# Reading a Nanobody's Grip on a Bacterial Sorting Domain

The target is a type B sorting domain-containing protein of the type IX secretion system, from Chryseobacterium; the stretch used here may be one domain of it. Such domains mark proteins for export through that system.

Target sequence: MRTKSGCYIGQKNFSIFNIPNAISPNADGVNDTWKISGLENYPGTEVYLYDRQGAIIYKEIIKKKPFQWDGKYDSQPVATGNYWYTIKVSDGRIYNGWLLIKNR

The binder is a nanobody of 120 residues, a single antibody domain that reaches its target mainly through three loops, CDR1, CDR2 and CDR3. Residues are numbered sequentially along each chain as shown, not by an antibody scheme.

Starting binder sequence: EVQLVESGGGLVQPGGSLRLSCAASGFTISSYVMAWFRQAPGKEREFVAESGSRGLTAYGASVVGRFTMSRDDSKNTVYLQMNSLRAEDTAVYYCAAGDKDGEGGDFDYWGQGTLVTVSS

## The site on the target

The site pairs a strand with a neighbouring loop. The strand runs from Gly92 to Gly97, with Tyr85 close by. The loop side covers Gln11 and Asn13 to Asn21, with Phe14 and Ile16 as greasy landmarks, and Ser37 lies at the edge. What does such a surface ask of a binder? Aromatic and greasy patches sit beside polar asparagines and serines, so both kinds of partner are worth considering.

Every structure and every effect on binding below is computed, and none has been tested in the laboratory. Each mutant is compared with the current lead, which at first is the starting binder.

## CDR2 and the CDR3 loop

Problem: Assess whether E50V, at the start of CDR2, damages predicted binding to the target.

Solution: It does; predicted binding suffers, and the starting binder stays the current lead. The model cannot place residue 50 reliably before or after the edit, so contacts do not explain the result. Valine does give up glutamate's charge and hydrogen-bonding ability, which may be the cost.

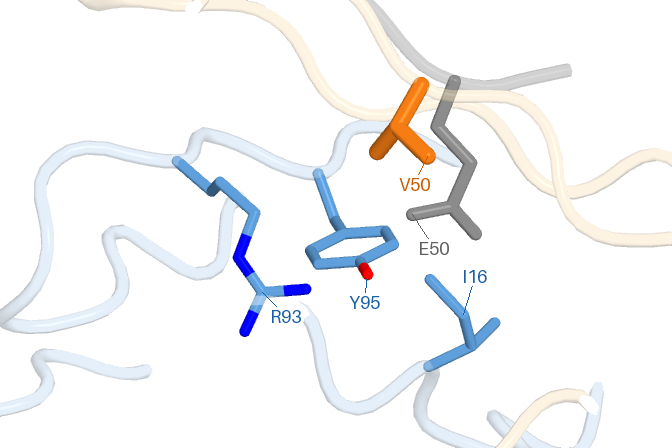
Close-up of E50V, with the old side chain in gray, the new one in orange and target residues Ile16, Arg93 and Tyr95 in blue. Dashes in these pictures mark polar contacts in a single prediction; only those that persist from model to model count as bonds in the text.

Problem: In terms of predicted binding, is the mutant carrying R54L in CDR2 with F107L and D108G in CDR3 an improvement or a regression over the current lead?

Solution: A regression, so none of the three edits is kept. Again the model settles on no dependable position for these residues, old or new. The mutant loses a positive charge, an aromatic ring and a negative charge all at once, and nothing here says which loss matters.

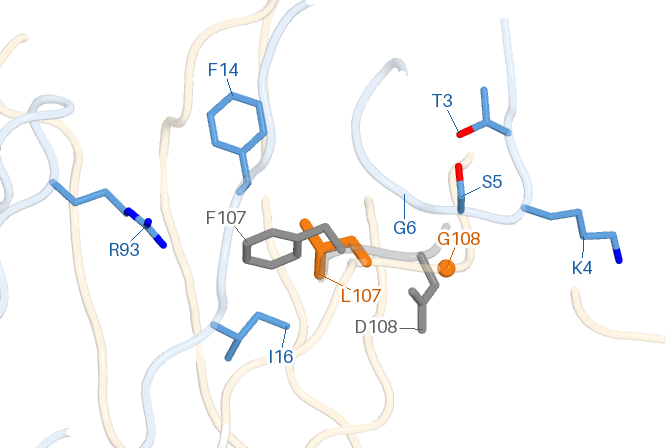
Close-up of F107L and D108G, with target residues Thr3, Lys4, Ser5, Gly6, Phe14, Ile16 and Arg93.

Problem: Would you expect G105T, late in CDR3, to loosen this binder's predicted hold on the target?

Solution: No, the predicted hold is about unchanged, and the current lead keeps Gly105. Neither residue is placed with confidence, so the contacts are silent. All we can say is that a small polar side chain appears to be tolerated here.

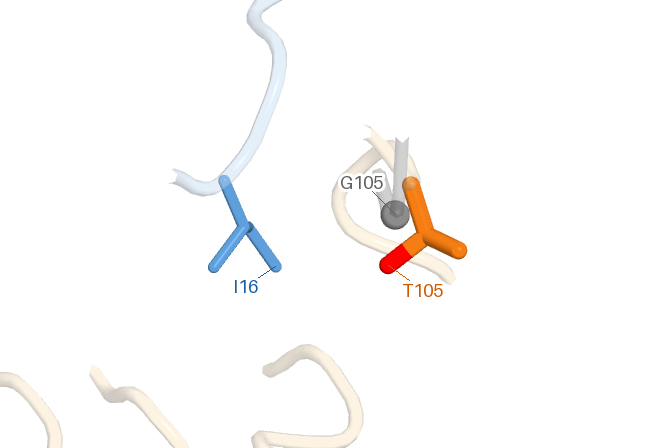
Close-up of G105T, with target residue Ile16.

Problem: Any predicted binding penalty from Y109W, at the end of CDR3?

Solution: None, and no bonus either; Tyr109 stays in the current lead. Tyr109 has no reliable placement, while Trp109 is modelled just grazing the target's Arg2. The edit trades one large aromatic residue for another, which may be why so little changes.

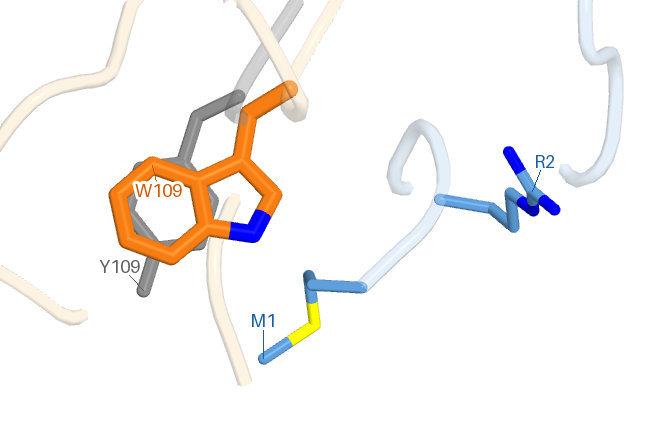
Close-up of Y109W, with target residues Met1 and Arg2.

Problem: Now take three edits together: V33I in CDR1, with G98W and Y109E at the two ends of CDR3. Assess whether they damage predicted binding to the target.

Solution: They do; predicted binding suffers, and the current lead is unchanged. No trustworthy contact appears at any of the three positions in either model. G98W puts a very bulky side chain where there was none, and Y109E swaps an aromatic ring for a charge. Either could hurt, but this mutant cannot separate them.

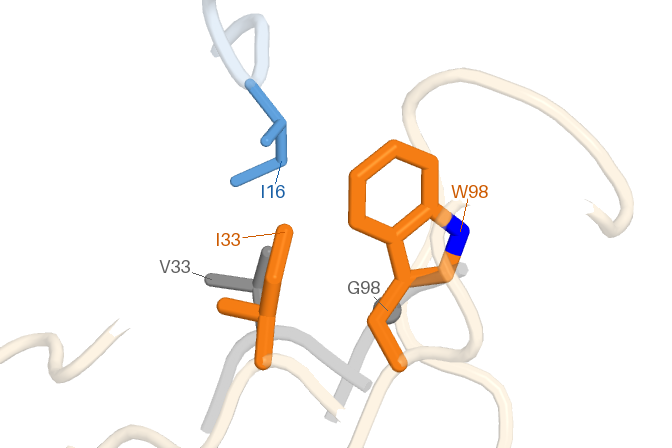
Close-up of V33I and G98W, with target residue Ile16.

## CDR2 beside the strand, CDR3 beside Ile16

Problem: In terms of predicted binding, is L56M, in the middle of CDR2, an improvement or a regression over the current lead?

Solution: An improvement, and L56M is carried forward. Leu56 had no dependable placement; Met56 is modelled resting against the target's Tyr95. Methionine is long, flexible and greasy, qualities that plausibly suit an aromatic neighbour.

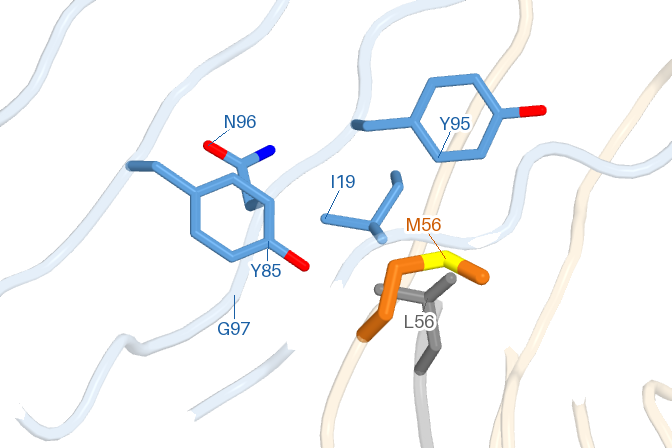
Close-up of L56M, with target residues Ile19, Tyr85, Tyr95, Asn96 and Gly97.

Problem: The current lead now has Met56. Would you expect G98L, at the start of CDR3, to loosen its predicted hold on the target?

Solution: Yes, it loosens, and Gly98 stays. In the current lead Gly98 lightly touches the target's Ile16; for Leu98 the model offers no reliable placement. Leucine is greasy, as Ile16 is, so poor chemical matching is an unlikely culprit. Its size may be the trouble.

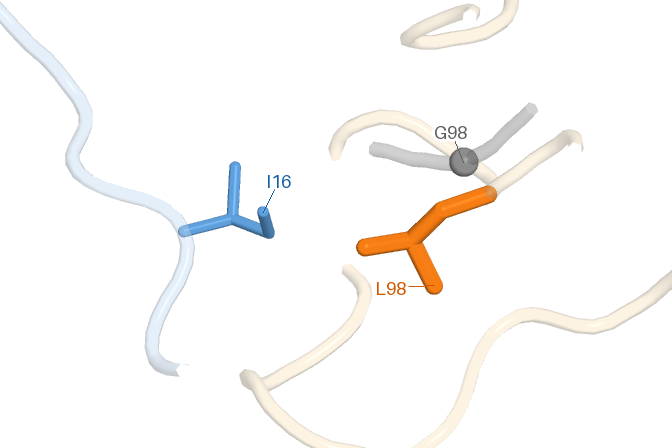
Close-up of G98L, with target residue Ile16.

Problem: Any predicted binding penalty from G55S in CDR2 combined with D99S and D106E in CDR3?

Solution: None, and no bonus either; the three edits are not carried forward. Ser55 keeps the light touch on Asn96 and Gly97 that Gly55 had. Asp99 rests against Ile16, and Ser99 only brushes it. Asp106 grazes Asn13, Ser15 and Ile16, while Glu106 grazes Phe14 and Ile16. The swaps are modest in size and stay polar, in keeping with a level result.

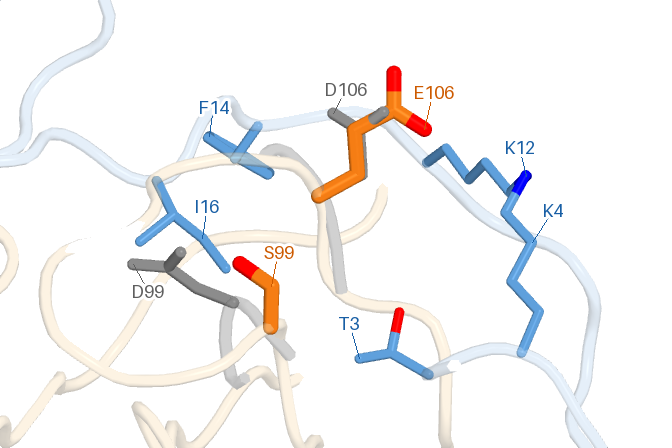
Close-up of D106E and D99S, the old binder laid onto the new pose, with target residues Thr3, Lys4, Lys12, Phe14 and Ile16.

Problem: Assess whether Y59I at the end of CDR2, together with G104Y and G105L in CDR3, damages predicted binding to the target.

Solution: It doesn't; predicted binding is about stable, and the current lead stands. Residue 59 keeps its backbone-to-backbone hydrogen bond with Ile94, a bond that does not use the side chain. Residue 105 likewise keeps one with Ile16, and Leu105 adds greasy contact there. Tyr104, however, loses the faint touch on Ile16 that Gly104 made. The gain and the loss may roughly offset each other.

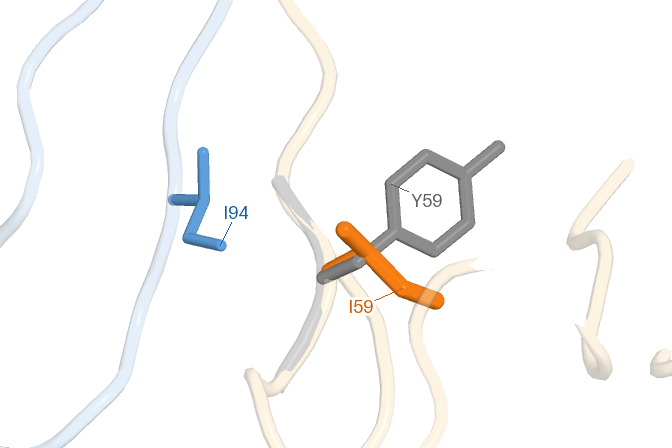
Close-up of Y59I, with target residue Ile94.

Problem: In terms of predicted binding, is the mutant with G98A, G105L and D106N, all in CDR3, an improvement or a regression over the current lead?

Solution: A regression, and the current lead keeps all three original residues. Ala98 touches Ile16 as lightly as Gly98 did. Asn106 now rests against Asn13. Leu105 grazes Phe14 and Ile16 but no longer shares the backbone hydrogen bond with Ile16. That lost bond may contribute, though the three edits cannot be told apart.

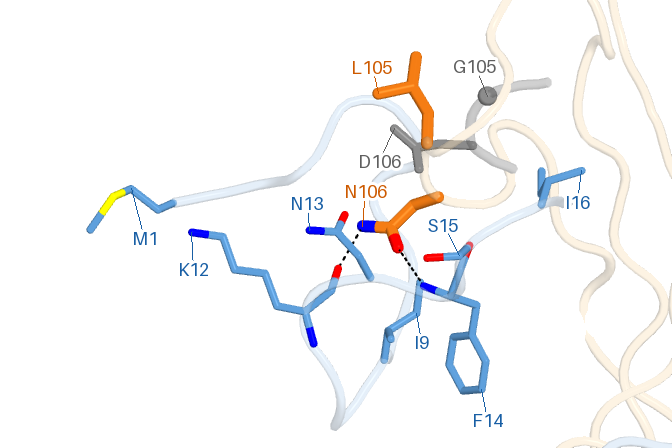
Close-up of D106N and G105L, with target residues Met1, Ile9, Lys12, Asn13, Phe14, Ser15 and Ile16.

Problem: Would you expect G55N in CDR2, with G98P and F107D in CDR3, to loosen the binder's predicted hold on the target?

Solution: Yes, it loosens, and nothing is carried forward. In the current lead Gly55 brushes Asn96 and Gly97, Gly98 brushes Ile16, and Phe107 lies firmly against Ile16. In the mutant none of the three positions has a dependable placement. Putting a charged aspartate where a greasy ring met Ile16 is a plausible part of the loss, but only a part we can suspect.

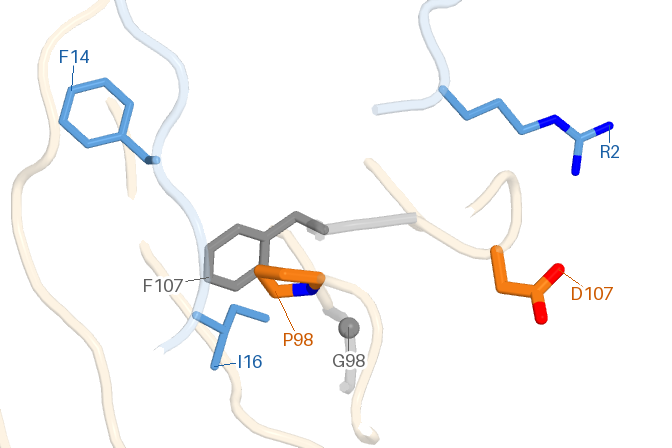
Close-up of F107D and G98P, the variant laid onto the earlier design's pose, with target residues Arg2, Phe14 and Ile16.

Problem: Any predicted binding penalty from M56V in CDR2 plus D99F and F107L in CDR3?

Solution: None, and no bonus either, so Met56, Asp99 and Phe107 remain. The binder shifts on the target. Val56 loses Tyr95, perhaps because it is shorter than methionine, and Phe99 only skims Ile16. Thr57 also loses its backbone bond with Asn96. In return, Leu107 meets Phe14 and Ile16 and gains a backbone hydrogen bond with Phe14, the binder's Glu44 forms a salt bridge with Lys12, and Lys100 settles against Ile16 and Asn18.

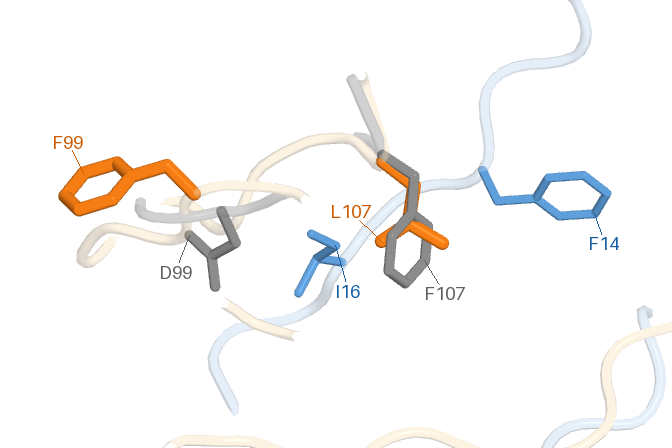
Close-up of F107L and D99F, the old binder laid onto the new pose, with target residues Phe14 and Ile16.

Problem: Assess whether D106E, in CDR3 and this time alone, damages predicted binding to the target.

Solution: It doesn't; predicted binding is about stable, and Asp106 stays. Asp106 grazes Asn13, Ser15 and Ile16. Glu106 concentrates on Asn13, with a hydrogen bond and closer contact. The negative charge is the same in both, which may be why the overall prediction hardly moves.

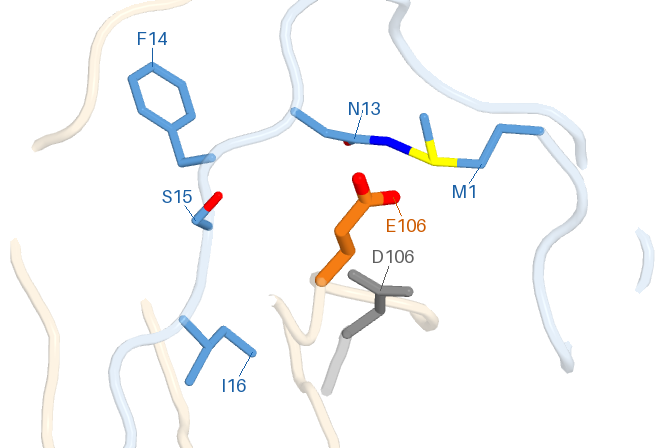
Close-up of D106E, with target residues Met1, Asn13, Phe14, Ser15 and Ile16.

## The end of CDR2, and Asp106 revisited

Problem: In terms of predicted binding, is A58G, near the end of CDR2, an improvement or a regression over the current lead?

Solution: A large improvement, and A58G is carried forward beside L56M. The contacts do not explain it. Ala58 rests against Tyr95, whereas Gly58 merely brushes Ile94 and Tyr95, so the contact there looks weaker, not stronger.

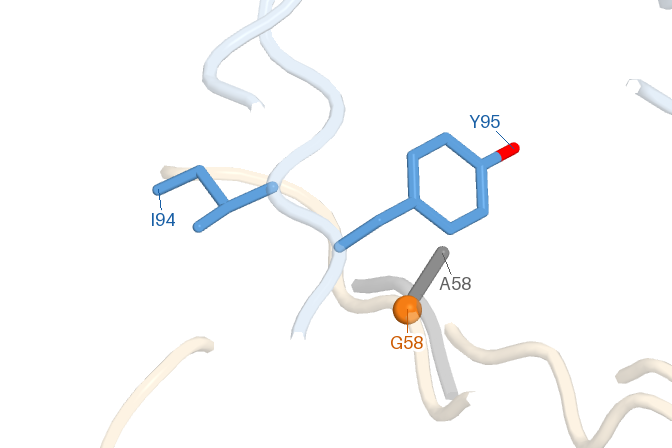
Close-up of A58G, with target residues Ile94 and Tyr95.

Problem: Would you expect D106Y, in CDR3, to loosen the current lead's predicted hold on the target?

Solution: No, the predicted hold is about unchanged, and Asp106 stays for now. Asp106 only skims Phe14, Ser15 and Ile16; Tyr106 lies more fully against Asn13, Phe14 and Ser15, as a larger side chain might. Elsewhere, the binder's Gln39 loses a hydrogen bond to the target's Gln11, which may offset the gain.

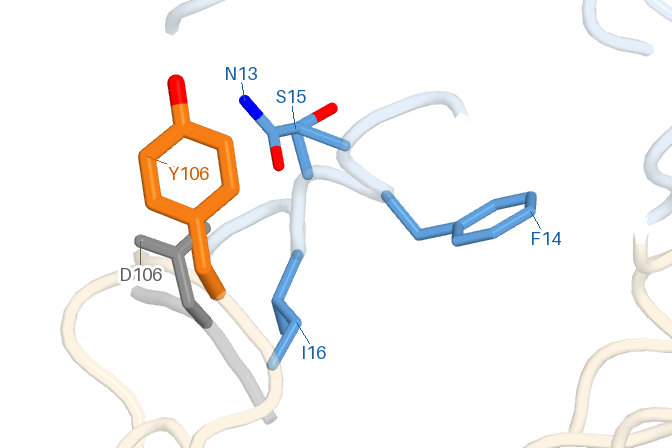
Close-up of D106Y, with target residues Asn13, Phe14, Ser15 and Ile16.

Problem: D106Y returns, now with V33D in CDR1 and T57Y in CDR2. Any predicted binding penalty from the three edits?

Solution: None; it's a bonus, and all three are carried forward. Asp33 stays against Ile16, as Val33 was. Tyr57 keeps the backbone bond with Asn96 and adds side-chain contact there. Tyr106 lies against Asn13 and Ser15. Arg45 gains Phe14, and Lys100 gains Ile16 and Asn18, while Gln39, Phe47 and Ala61 lose contacts with Gln11, Phe14 and Gly92. Since D106Y alone was level against this same lead, the gain probably needs V33D, T57Y or both.

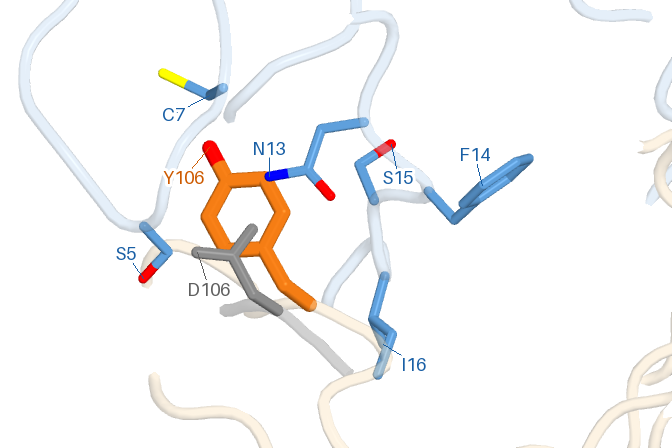
Close-up of D106Y, with target residues Ser5, Cys7, Asn13, Phe14, Ser15 and Ile16.

Problem: Assess whether G98S, at the start of CDR3, damages predicted binding to the target.

Solution: It does; predicted binding suffers, and Gly98 stays. Ser98 still brushes Ile16, just as glycine did, but the binder shifts. Asp33 loses Ile16, and Lys100 loses both Ile16 and Asn18. A backbone hydrogen bond from Gly102 to Asn18 and contact between Tyr109 and Arg2 appear instead. Even a small side chain may be too much at this position.

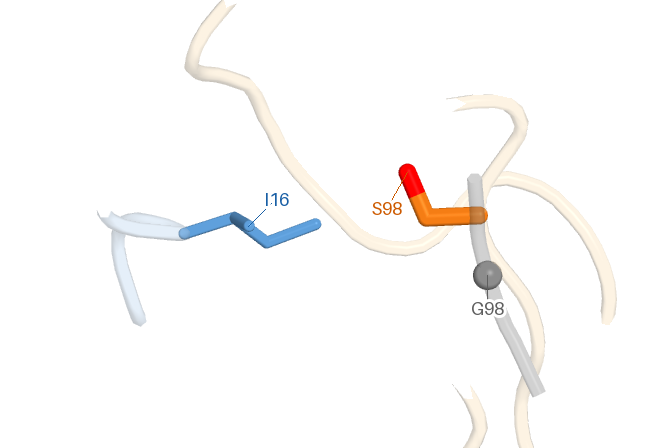
Close-up of G98S, with target residue Ile16.

Problem: In terms of predicted binding, is the mutant with G52D in CDR2 and D99S and D108N in CDR3 an improvement or a regression over the current lead?

Solution: An improvement, and all three edits are carried forward. Yet the edited residues show little direct reason for it: 52 and 108 make no lasting contact before or after, and Ser99 brushes Ile16 much as Asp99 did. The one visible gain is elsewhere, a hydrogen bond from the backbone of Arg54 to Asn21. Which edit matters remains open.

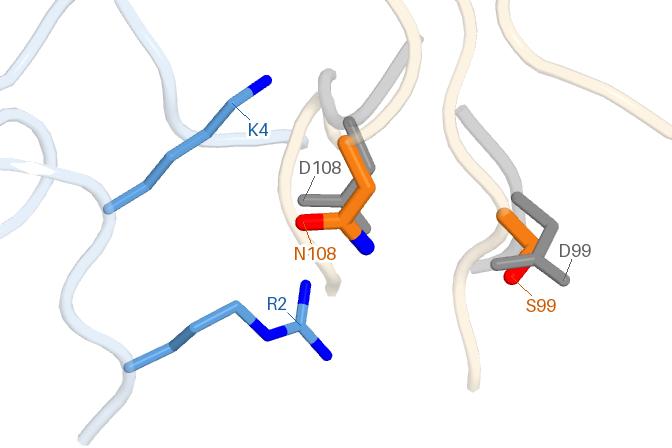
Close-up of D108N and D99S, with target residues Arg2 and Lys4.

This last mutant is the overall best, predicted to bind far better than the starting binder. It carries L56M, A58G, V33D, T57Y, D106Y, G52D, D99S and D108N.

Final binder sequence: EVQLVESGGGLVQPGGSLRLSCAASGFTISSYDMAWFRQAPGKEREFVAESDSRGMYGYGASVVGRFTMSRDDSKNTVYLQMNSLRAEDTAVYYCAAGSKDGEGGYFNYWGQGTLVTVSS

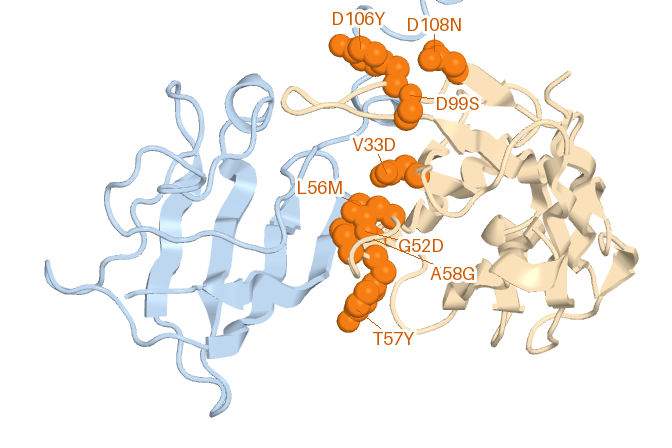
The whole final complex, target in pale blue and binder in pale orange, with the side chains that differ from the start shown as orange spheres.

## What this target wants from a binder

Which positions carry the modelled interface? Along the target's strand, CDR2 does much of the work. Glu50 hydrogen-bonds to Tyr95, and losing it in E50V was predicted to hurt, so the predictions favor keeping a polar, hydrogen-bonding residue there. At 56 they favor a long, greasy side chain against Tyr95: methionine beat leucine, though valine, tested only in company, came out level. At 57, tyrosine adds contact with Asn96, but its benefit was never isolated. At 58, glycine is strongly favored over alanine, for reasons the contacts do not show. Residues 57, 59 and 61 also hold the strand through backbone hydrogen bonds, so the loop's path matters as well as its side chains.

Around Phe14 and Ile16, the predictions favor a greasy residue at 107. Phenylalanine serves in the final design and leucine can make similar contacts, though F107L fell in one combination and held level in another; aspartate appeared only in a losing set. Arg45, Phe37 and Trp110 add contact with Phe14, and Lys100 reaches Ile16 and Asn18. Position 106 is forgiving: glutamate and tyrosine were each level when tried alone.

What should be avoided? Above all, filling position 98. Leucine and serine each lowered the prediction alone, and tryptophan, alanine and proline all appeared in losing combinations, so glycine is the clear preference. At 105, threonine alone was level, while leucine was level in one set and worse in another; the backbone bond with Ile16 seems worth preserving. The gains that came with changes at 33, 52, 99 and 108 belong to combinations, and the edits would need separate testing before any one is taken as a rule.